# Designing a minibinder against a DUF4333 domain-containing protein

The target is a DUF4333 domain-containing protein from Actinomycetota.

Target sequence: MRRIAAATMLAVMPLFTLTGCTGSVPKNEVETQIADQLEAQVGQRPDSIECPGDLEAKEGATMRCTLSAGDTKYGVDVQVTKAEGGKAEFDIQVDDAPMN

Starting binder: SDERRIERIVRQFPRRFQPAFRRIIRENRRNGGTAKEATAAIARAMRRMRASARERKEIGHIVLPGLIPLYGVNPKRNQ

Nothing here is measured in a laboratory: the structures and the effect of every change are computed predictions.

## The binder's third and fourth helices

Trial 1 makes the replacements G60L, L64M, P69N and N78R in the starting binder, which is the initial reference. In its fourth helix, Gly60 hydrogen-bonds through its backbone to target Gln44, Leu64 lies against target Val42, Gln44 and Pro46, and Pro69 meets target Asp96. Asn78, in the binder's strand, has no stable partner. Predicted affinity is far lower. No reliable binding arrangement emerges, so the responsible change cannot be identified.

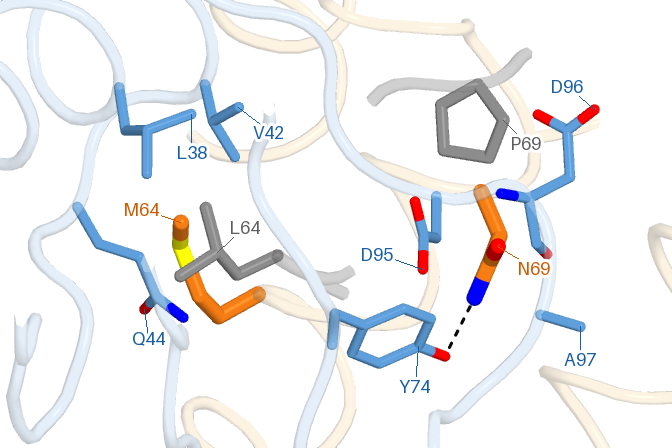
L64M and P69N near target Val42, Gln44 and Asp96, with old side chains gray, new ones orange and target residues blue. Each close-up shows one of several predicted models, with close polar atoms joined by dashes; the text follows the consensus of the predictions, so the two can differ.

Trial 2 introduces A35Q in the third helix, where the binder's alanine only grazes target Gln41 and Val42. This sends predicted affinity sharply lower and leaves the binder's placement uncertain. A lightly touching alanine may still occupy a space too tight for glutamine.

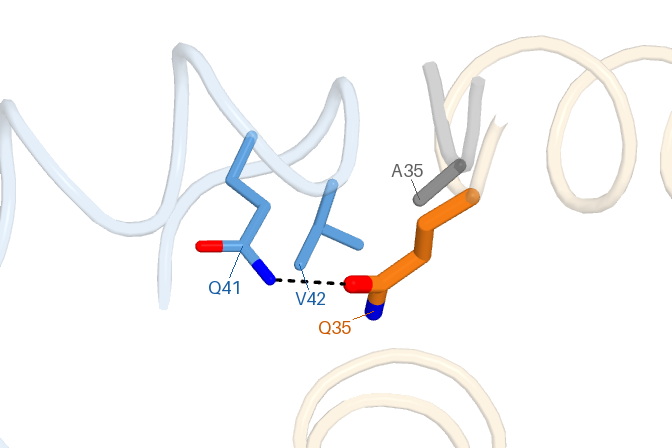
A35Q beside target Gln41 and Val42.

Trial 3 combines V63G, L64Y, P65E and N78V. Binder Val63 rests on target Gln44, Leu64 covers the Val42 patch, Pro65 meets target Ala69 and Tyr74, and Asn78 is free. The result is much lower predicted affinity, with no dependable complex to inspect. Glycine could loosen the helix, and glutamate may suit that largely nonpolar surface poorly.

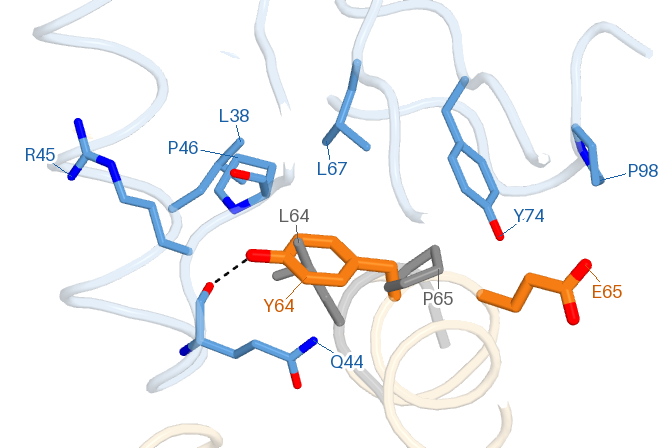
L64Y and P65E near target Leu38, Pro46 and Tyr74.

Trial 4 tests V63I, P65R, I68N and P69R. Binder Ile68 sits against target Leu38 and Val94, while Val63, Pro65 and Pro69 touch target Gln44, Tyr74 and Asp96, respectively. Predicted affinity is again far lower, and the binder finds no convincing position. Polar asparagine between two greasy target side chains is one plausible cause.

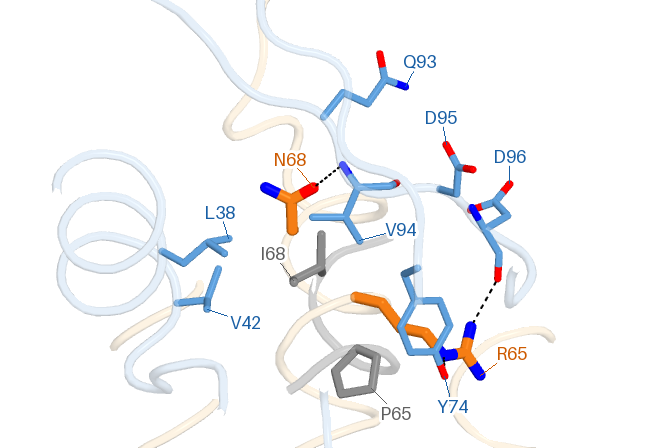
I68N and P65R near target Leu38, Tyr74 and Val94.

Trial 5 makes A35V, returning to the binder alanine that brushes target Gln41 and Val42. Predicted affinity is lower, though less drastically than with glutamine. Valine presses on target Val42 and binder Lys76 reaches target Asp91, but binder Lys36 loses its backbone hydrogen bond to target Gln41. Extra bulk here probably holds the two backbones apart.

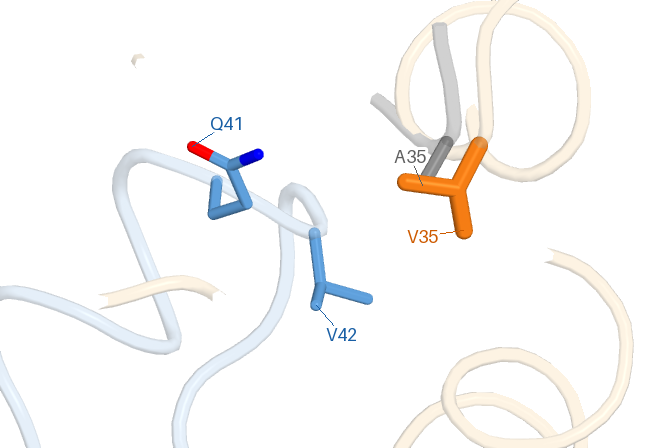
A35V beside target Gln41 and Val42.

## The interface helices and the adjoining loop

Trial 6 makes P69Q, replacing the fourth-helix proline that leans on target Asp96. Predicted affinity is higher, and this design becomes the reference. Glutamine keeps the contact and adds a hydrogen bond to the Asp96 backbone, which proline cannot donate. In the binder's loop, Val73 shifts from target Gln41 to Ile92, and the Asn74 backbone bonds to Gln41. The gain likely reflects these bonds, perhaps helped by a more regular helix.

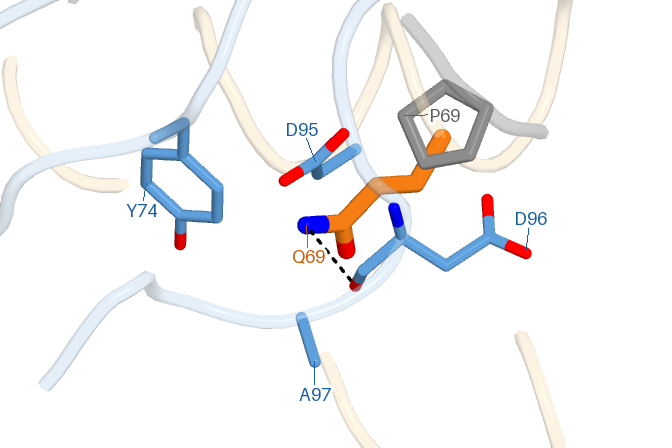
P69Q near target Tyr74, Asp95 and Asp96.

Trial 7 introduces T39F. This third-helix threonine hydrogen-bonds to the backbone of target Val42 and touches Gly43. With phenylalanine, predicted affinity is lower. The ring lies over target Gly43 and Gln44, but the threonine's bond is gone, as is the one from binder Gly60 to Gln44. Exposed target backbone seems to favor a small polar partner here.

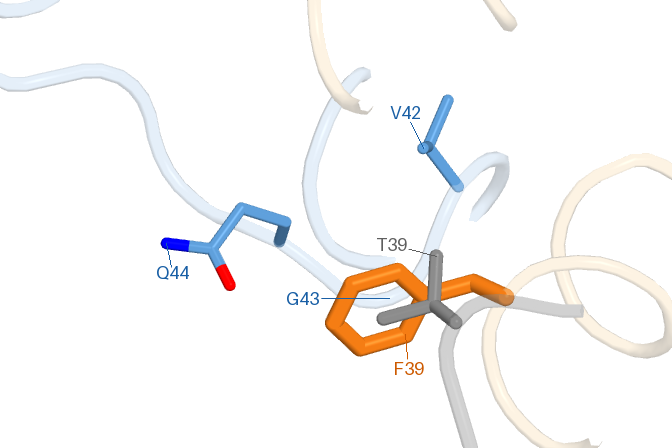
T39F beside target Val42, Gly43 and Gln44.

Trial 8 tests V73S, at a loop valine that now contacts target Leu38 and Ile92. Predicted affinity is essentially unchanged, so valine stays. Serine merely skims target Gln93, and binder Asn74 loses its bond to Gln41. These loop contacts appear dispensable, which suggests they contributed little in trial 6.

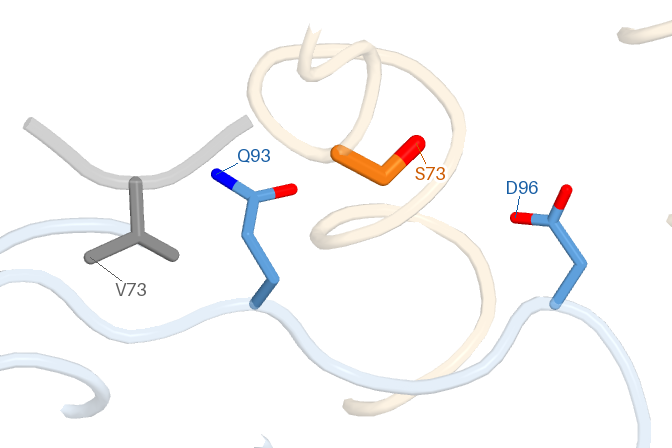
V73S near target Gln93 and Asp96, with the old binder overlaid on the new pose.

Trial 9 brings together L64Q, P65E, Q69G and P75V. Binder Leu64 covers target Val42, Gln44 and Pro46, Pro65 touches target Tyr74, Gln69 bonds to target Asp96, and Pro75 rests on target Asp91. Predicted affinity falls far lower, without a trustworthy docked structure. Losing both the leucine's nonpolar surface and the glutamine's hydrogen bond could account for this.

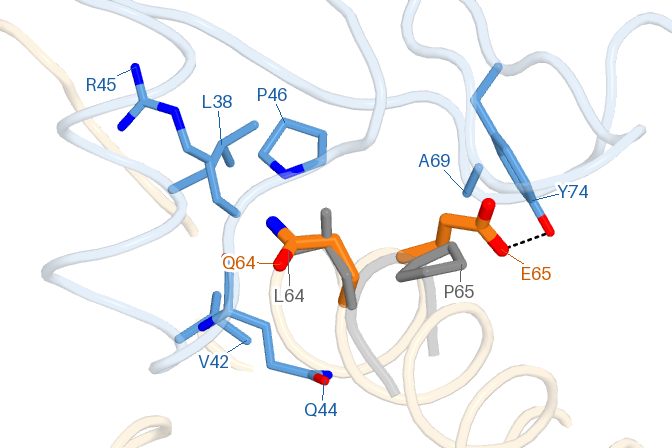
L64Q and P65E near target Val42, Pro46 and Tyr74.

Trial 10 makes L67V, I68P and R77K. Binder Leu67 meets target Val42, Ile68 meets target Leu38 and Val94, and Arg77 has no lasting contact. Much lower predicted affinity follows, and the binding mode is unresolved. Proline is the natural suspect, since it removes the isoleucine's bulk and can distort a helix, but it is not tested alone.

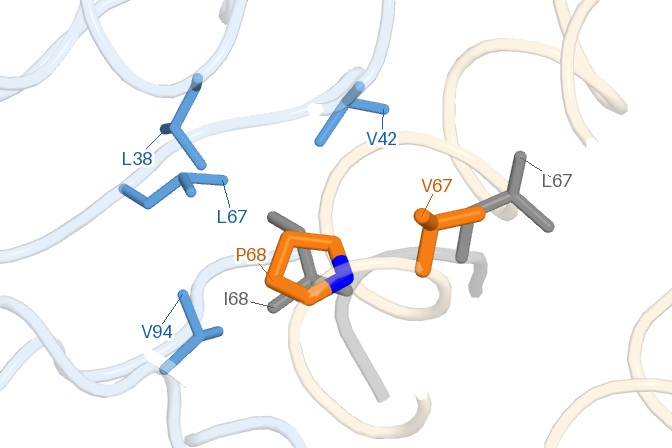
I68P and L67V near target Leu38, Val42 and Val94.

## The binder's helices and strand

Trial 11 combines R47E, P65L, P75V and K76R. Binder Pro65 touches target Tyr74 and Pro75 touches target Asp91, while Arg47 and Lys76 lack steady partners. Predicted affinity comes out higher, and all four replacements enter the reference.

Binder Leu65 spreads across target Ala69, Thr72 and Tyr74. Val75 nestles against target Gln37, Leu38 and Ile92 and pairs its backbone with Ile92, while binder Arg77 pairs with target Phe90. Binder Arg76 makes only glancing contacts and Glu47 none, and Gly60 loses its bond to target Gln44. Removing Pro75 frees a backbone NH, which plausibly lets the strand extend the target's sheet. No replacement can take sole credit, and P75V also appeared in trial 9.

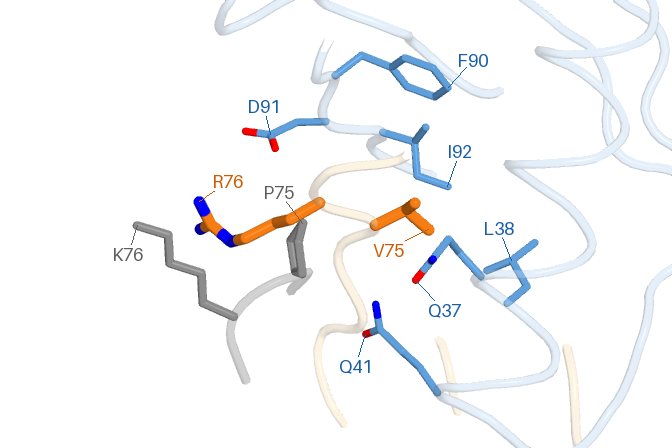
P75V and K76R near target Gln37, Leu38, Asp91 and Ile92, with the old binder overlaid on the new pose.

Trial 12 tests A35T, T39A and Q69R. Binder Ala35 lies just at the surface of target Gln41 and Val42, Thr39 bonds to the Val42 backbone, and Gln69 now bonds to the backbone of target Asp95. Predicted affinity is far lower. Binder Thr35 presses against target Val42, while Lys36 and Val73 lose it. Neither Ala39 nor Arg69 keeps its predecessor's hydrogen bond, although the arginine touches target Asp96. Crowding and lost bonds probably both contribute.

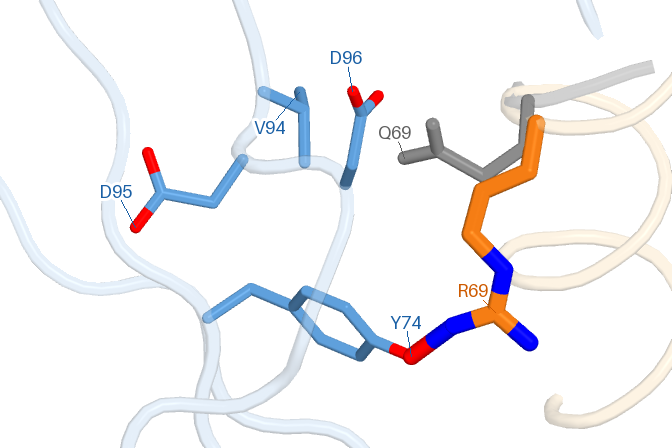
Q69R near target Tyr74, Asp95 and Asp96.

Trial 13 makes L64F, L65R and N78K. Binder Leu64 occupies its Val42 patch, Leu65 covers target Ala69, Thr72 and Tyr74, and Asn78 brushes target Gln33, Ala88 and Glu89. The outcome is a much lower predicted affinity. Binder Phe64 reaches further, to target Leu38, Arg45, Leu67 and Ala69, but Arg65 retains only target Tyr74, Lys78 finds no partner, and Gln69 loses its bond. More contact need not mean a better fit: the ring may be too bulky, or the arginine too polar.

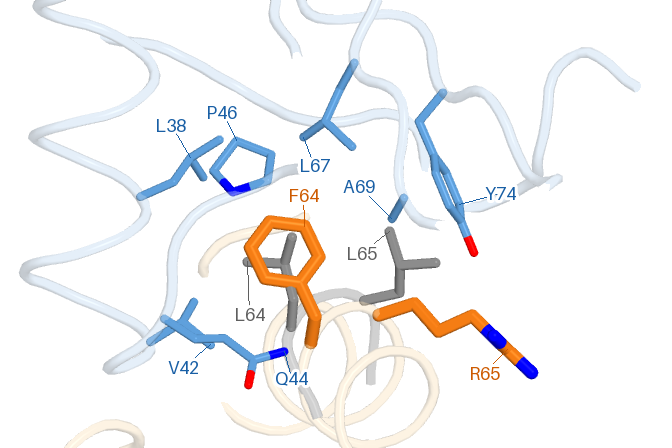
L64F and L65R near target Leu38, Val42, Pro46 and Tyr74.

Trial 14 introduces E27R in the binder's second helix, where the glutamate has no steady target contact. Predicted affinity hardly moves, and the reference stands. Arginine also stays clear of the target, which likely explains why reversing the charge matters so little.

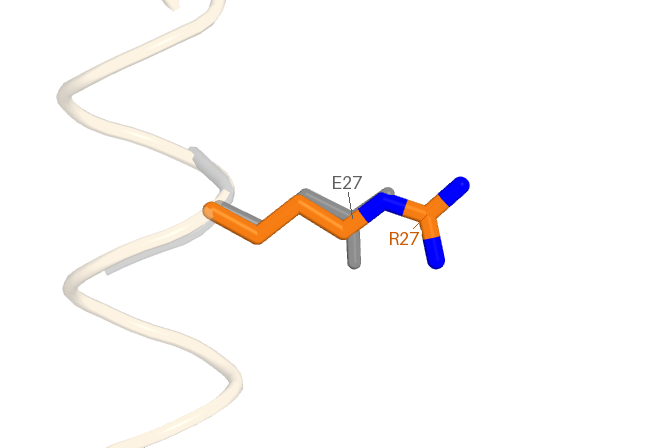
E27R, with no target residue close enough to be drawn.

Trial 15 combines K36L, L65R and N78S. Binder Lys36 bonds backbone to backbone with target Gln41 and leans on Val42, Leu65 covers the Tyr74 patch, and Asn78 lightly meets target Gln33, Ala88 and Glu89. Here predicted affinity is far lower. Binder Leu36 keeps the backbone bond but not the Val42 contact, and Ser78 only skims target Gln33. Arg65 hydrogen-bonds to target Tyr74 but leaves Ala69 and Thr72. Binder His61 also loses target Asp47, and Leu64 loses Val42. As in trial 13, arginine at 65 may unseat the helix, though it is never isolated.

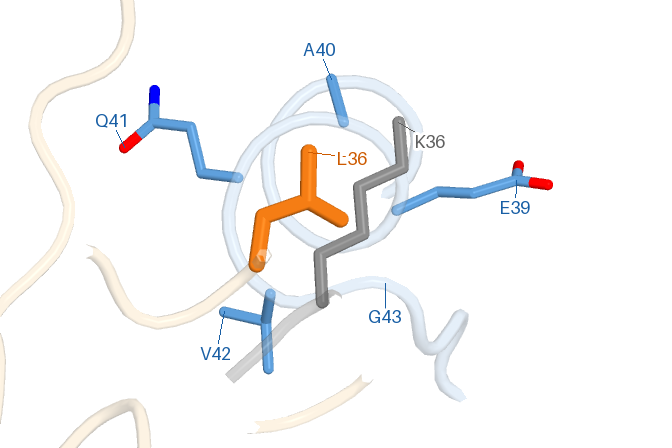
K36L beside target Ala40, Gln41, Val42 and Gly43.

## The strand and its surroundings

Trial 16 tests G60F, V75L and Q79K. Binder Gly60 scarcely reaches target Gln44, Val75 sits against target Gln37, Leu38 and Ile92, and Gln79 touches target Val25 and hydrogen-bonds to Glu29. Predicted affinity is lower. Binder Phe60 settles on target Gln44, Leu75 keeps the backbone pairing and adds target Gln41, and Lys79 loses the Glu29 bond. The contacts do not single out a cause.

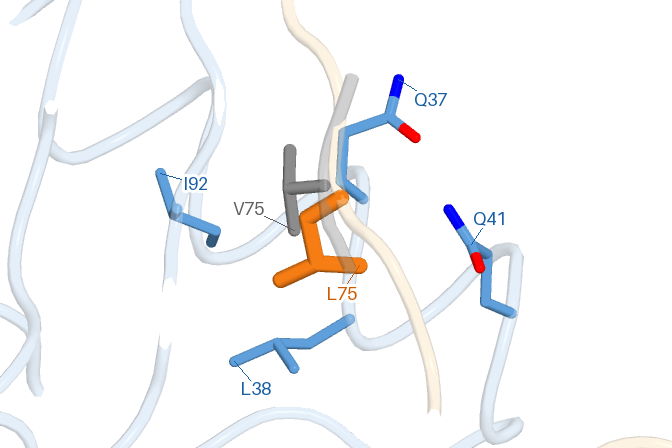
V75L near target Gln37, Leu38, Gln41 and Ile92.

Trial 17 makes Q79Y, replacing the terminal binder residue that meets target Val25 and Glu29. Predicted affinity stays about level, and glutamine is retained. Tyrosine rests loosely near target Gln33, Lys87, Ala88 and Phe90, while binder Val75 slips off target Leu38. The Glu29 bond seems to matter little, so its loss probably does not explain trial 16.

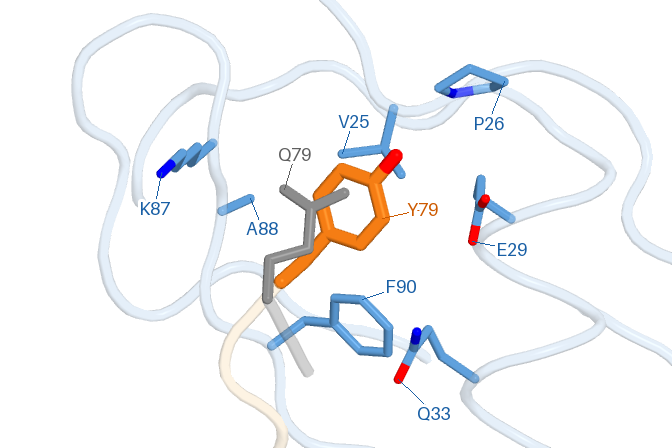
Q79Y near target Glu29, Gln33, Ala88 and Phe90.

Trial 18 introduces H61Q, V73W and Q79L. Binder His61 hydrogen-bonds to target Asp47 and the Gly70 backbone and touches Ala69. Val73 lies on target Gln41 and Val42, and Gln79 on Val25 and Glu29. Predicted affinity drops far lower. Binder Gln61 keeps only target Ala69, and Trp73 only Gln41, although Leu79 touches target Val25, Gln33 and Phe90 and pairs with the Ala88 backbone. Positions 73 and 79 tolerated other changes, which points toward the lost histidine bonds, but tryptophan's bulk may also hurt.

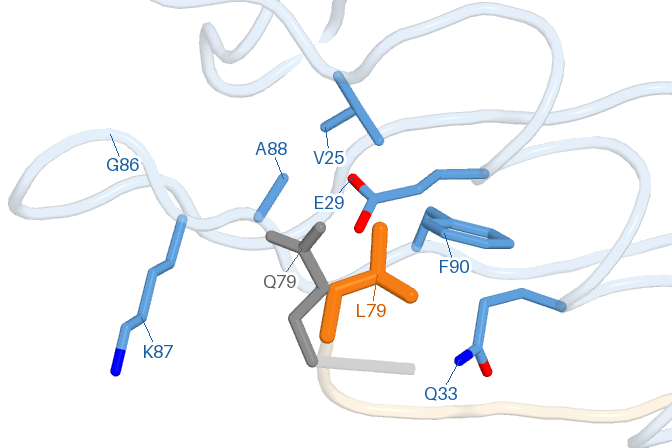
Q79L near target Val25, Gln33, Ala88 and Phe90.

Trial 19 combines A41E, L67F and V75A. Binder Ala41 has no stable target contact, Leu67 now only grazes target Val42, and Val75 meets target Gln37, Leu38 and Ile92. Predicted affinity is higher, making this the new reference. Binder Phe67 makes firmer contact with target Val42, while Glu41 remains unengaged. Ala75 gives up target Leu38 but keeps Gln37 and the Ile92 pairing. The ring may fill a gap and the alanine may let the strand settle closer, but their effects are not separated.

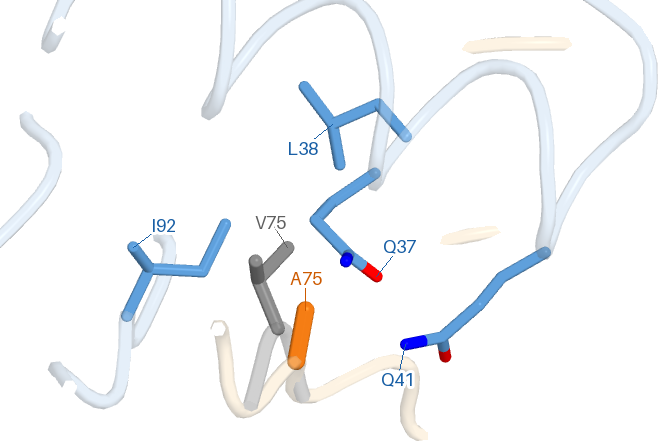
V75A near target Gln37, Leu38, Gln41 and Ile92.

## What this target wants

The best design is that of trial 19, with far higher predicted affinity than the start and a confidently modelled interface. It carries A41E, R47E, P65L, L67F, P69Q, P75A and K76R.

Final binder: SDERRIERIVRQFPRRFQPAFRRIIRENRRNGGTAKEATAEIARAMERMRASARERKEIGHIVLLGFIQLYGVNARRNQ

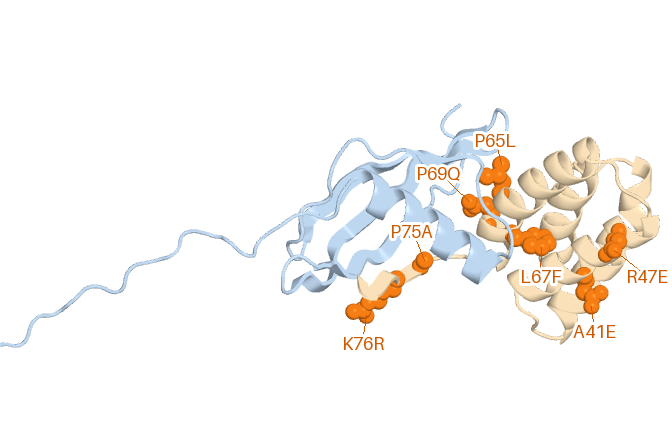
The whole final complex, with the target pale blue, the binder pale orange and side chains that differ from the start as orange spheres.

The predictions favor a nonpolar face on the binder's fourth helix: Leu64 and Phe67 against target Val42, Leu65 against Tyr74, and Ile68 against Leu38 and Val94. Hydrogen bonds flank this face, from binder His61 to target Asp47 and Gly70, and from Gln69 to the target backbone around Asp95. Among the gains, only Gln69 is demonstrated by a single replacement.

Near target Gln41 and Val42, the predictions favor a tiny side chain at binder position 35, the Lys36 backbone bond, and a small hydrogen-bonding threonine at 39. They also favor a strand in which binder positions 75, 77 and 79 pair with the backbones of target Ile92, Phe90 and Ala88, with a small nonpolar residue at 75. In the final model, binder Arg76 adds a salt bridge to target Glu89, and Arg77 hydrogen-bonds to target Gln33.

The clearest things to avoid are bulk at binder position 35 and an aromatic ring at 39. Charge at 65, replacements of Leu64 or His61, and asparagine or proline at 68 also look unfavorable, though only in combinations. Binder positions 27, 73 and 79 each accept a substantial change with little predicted effect.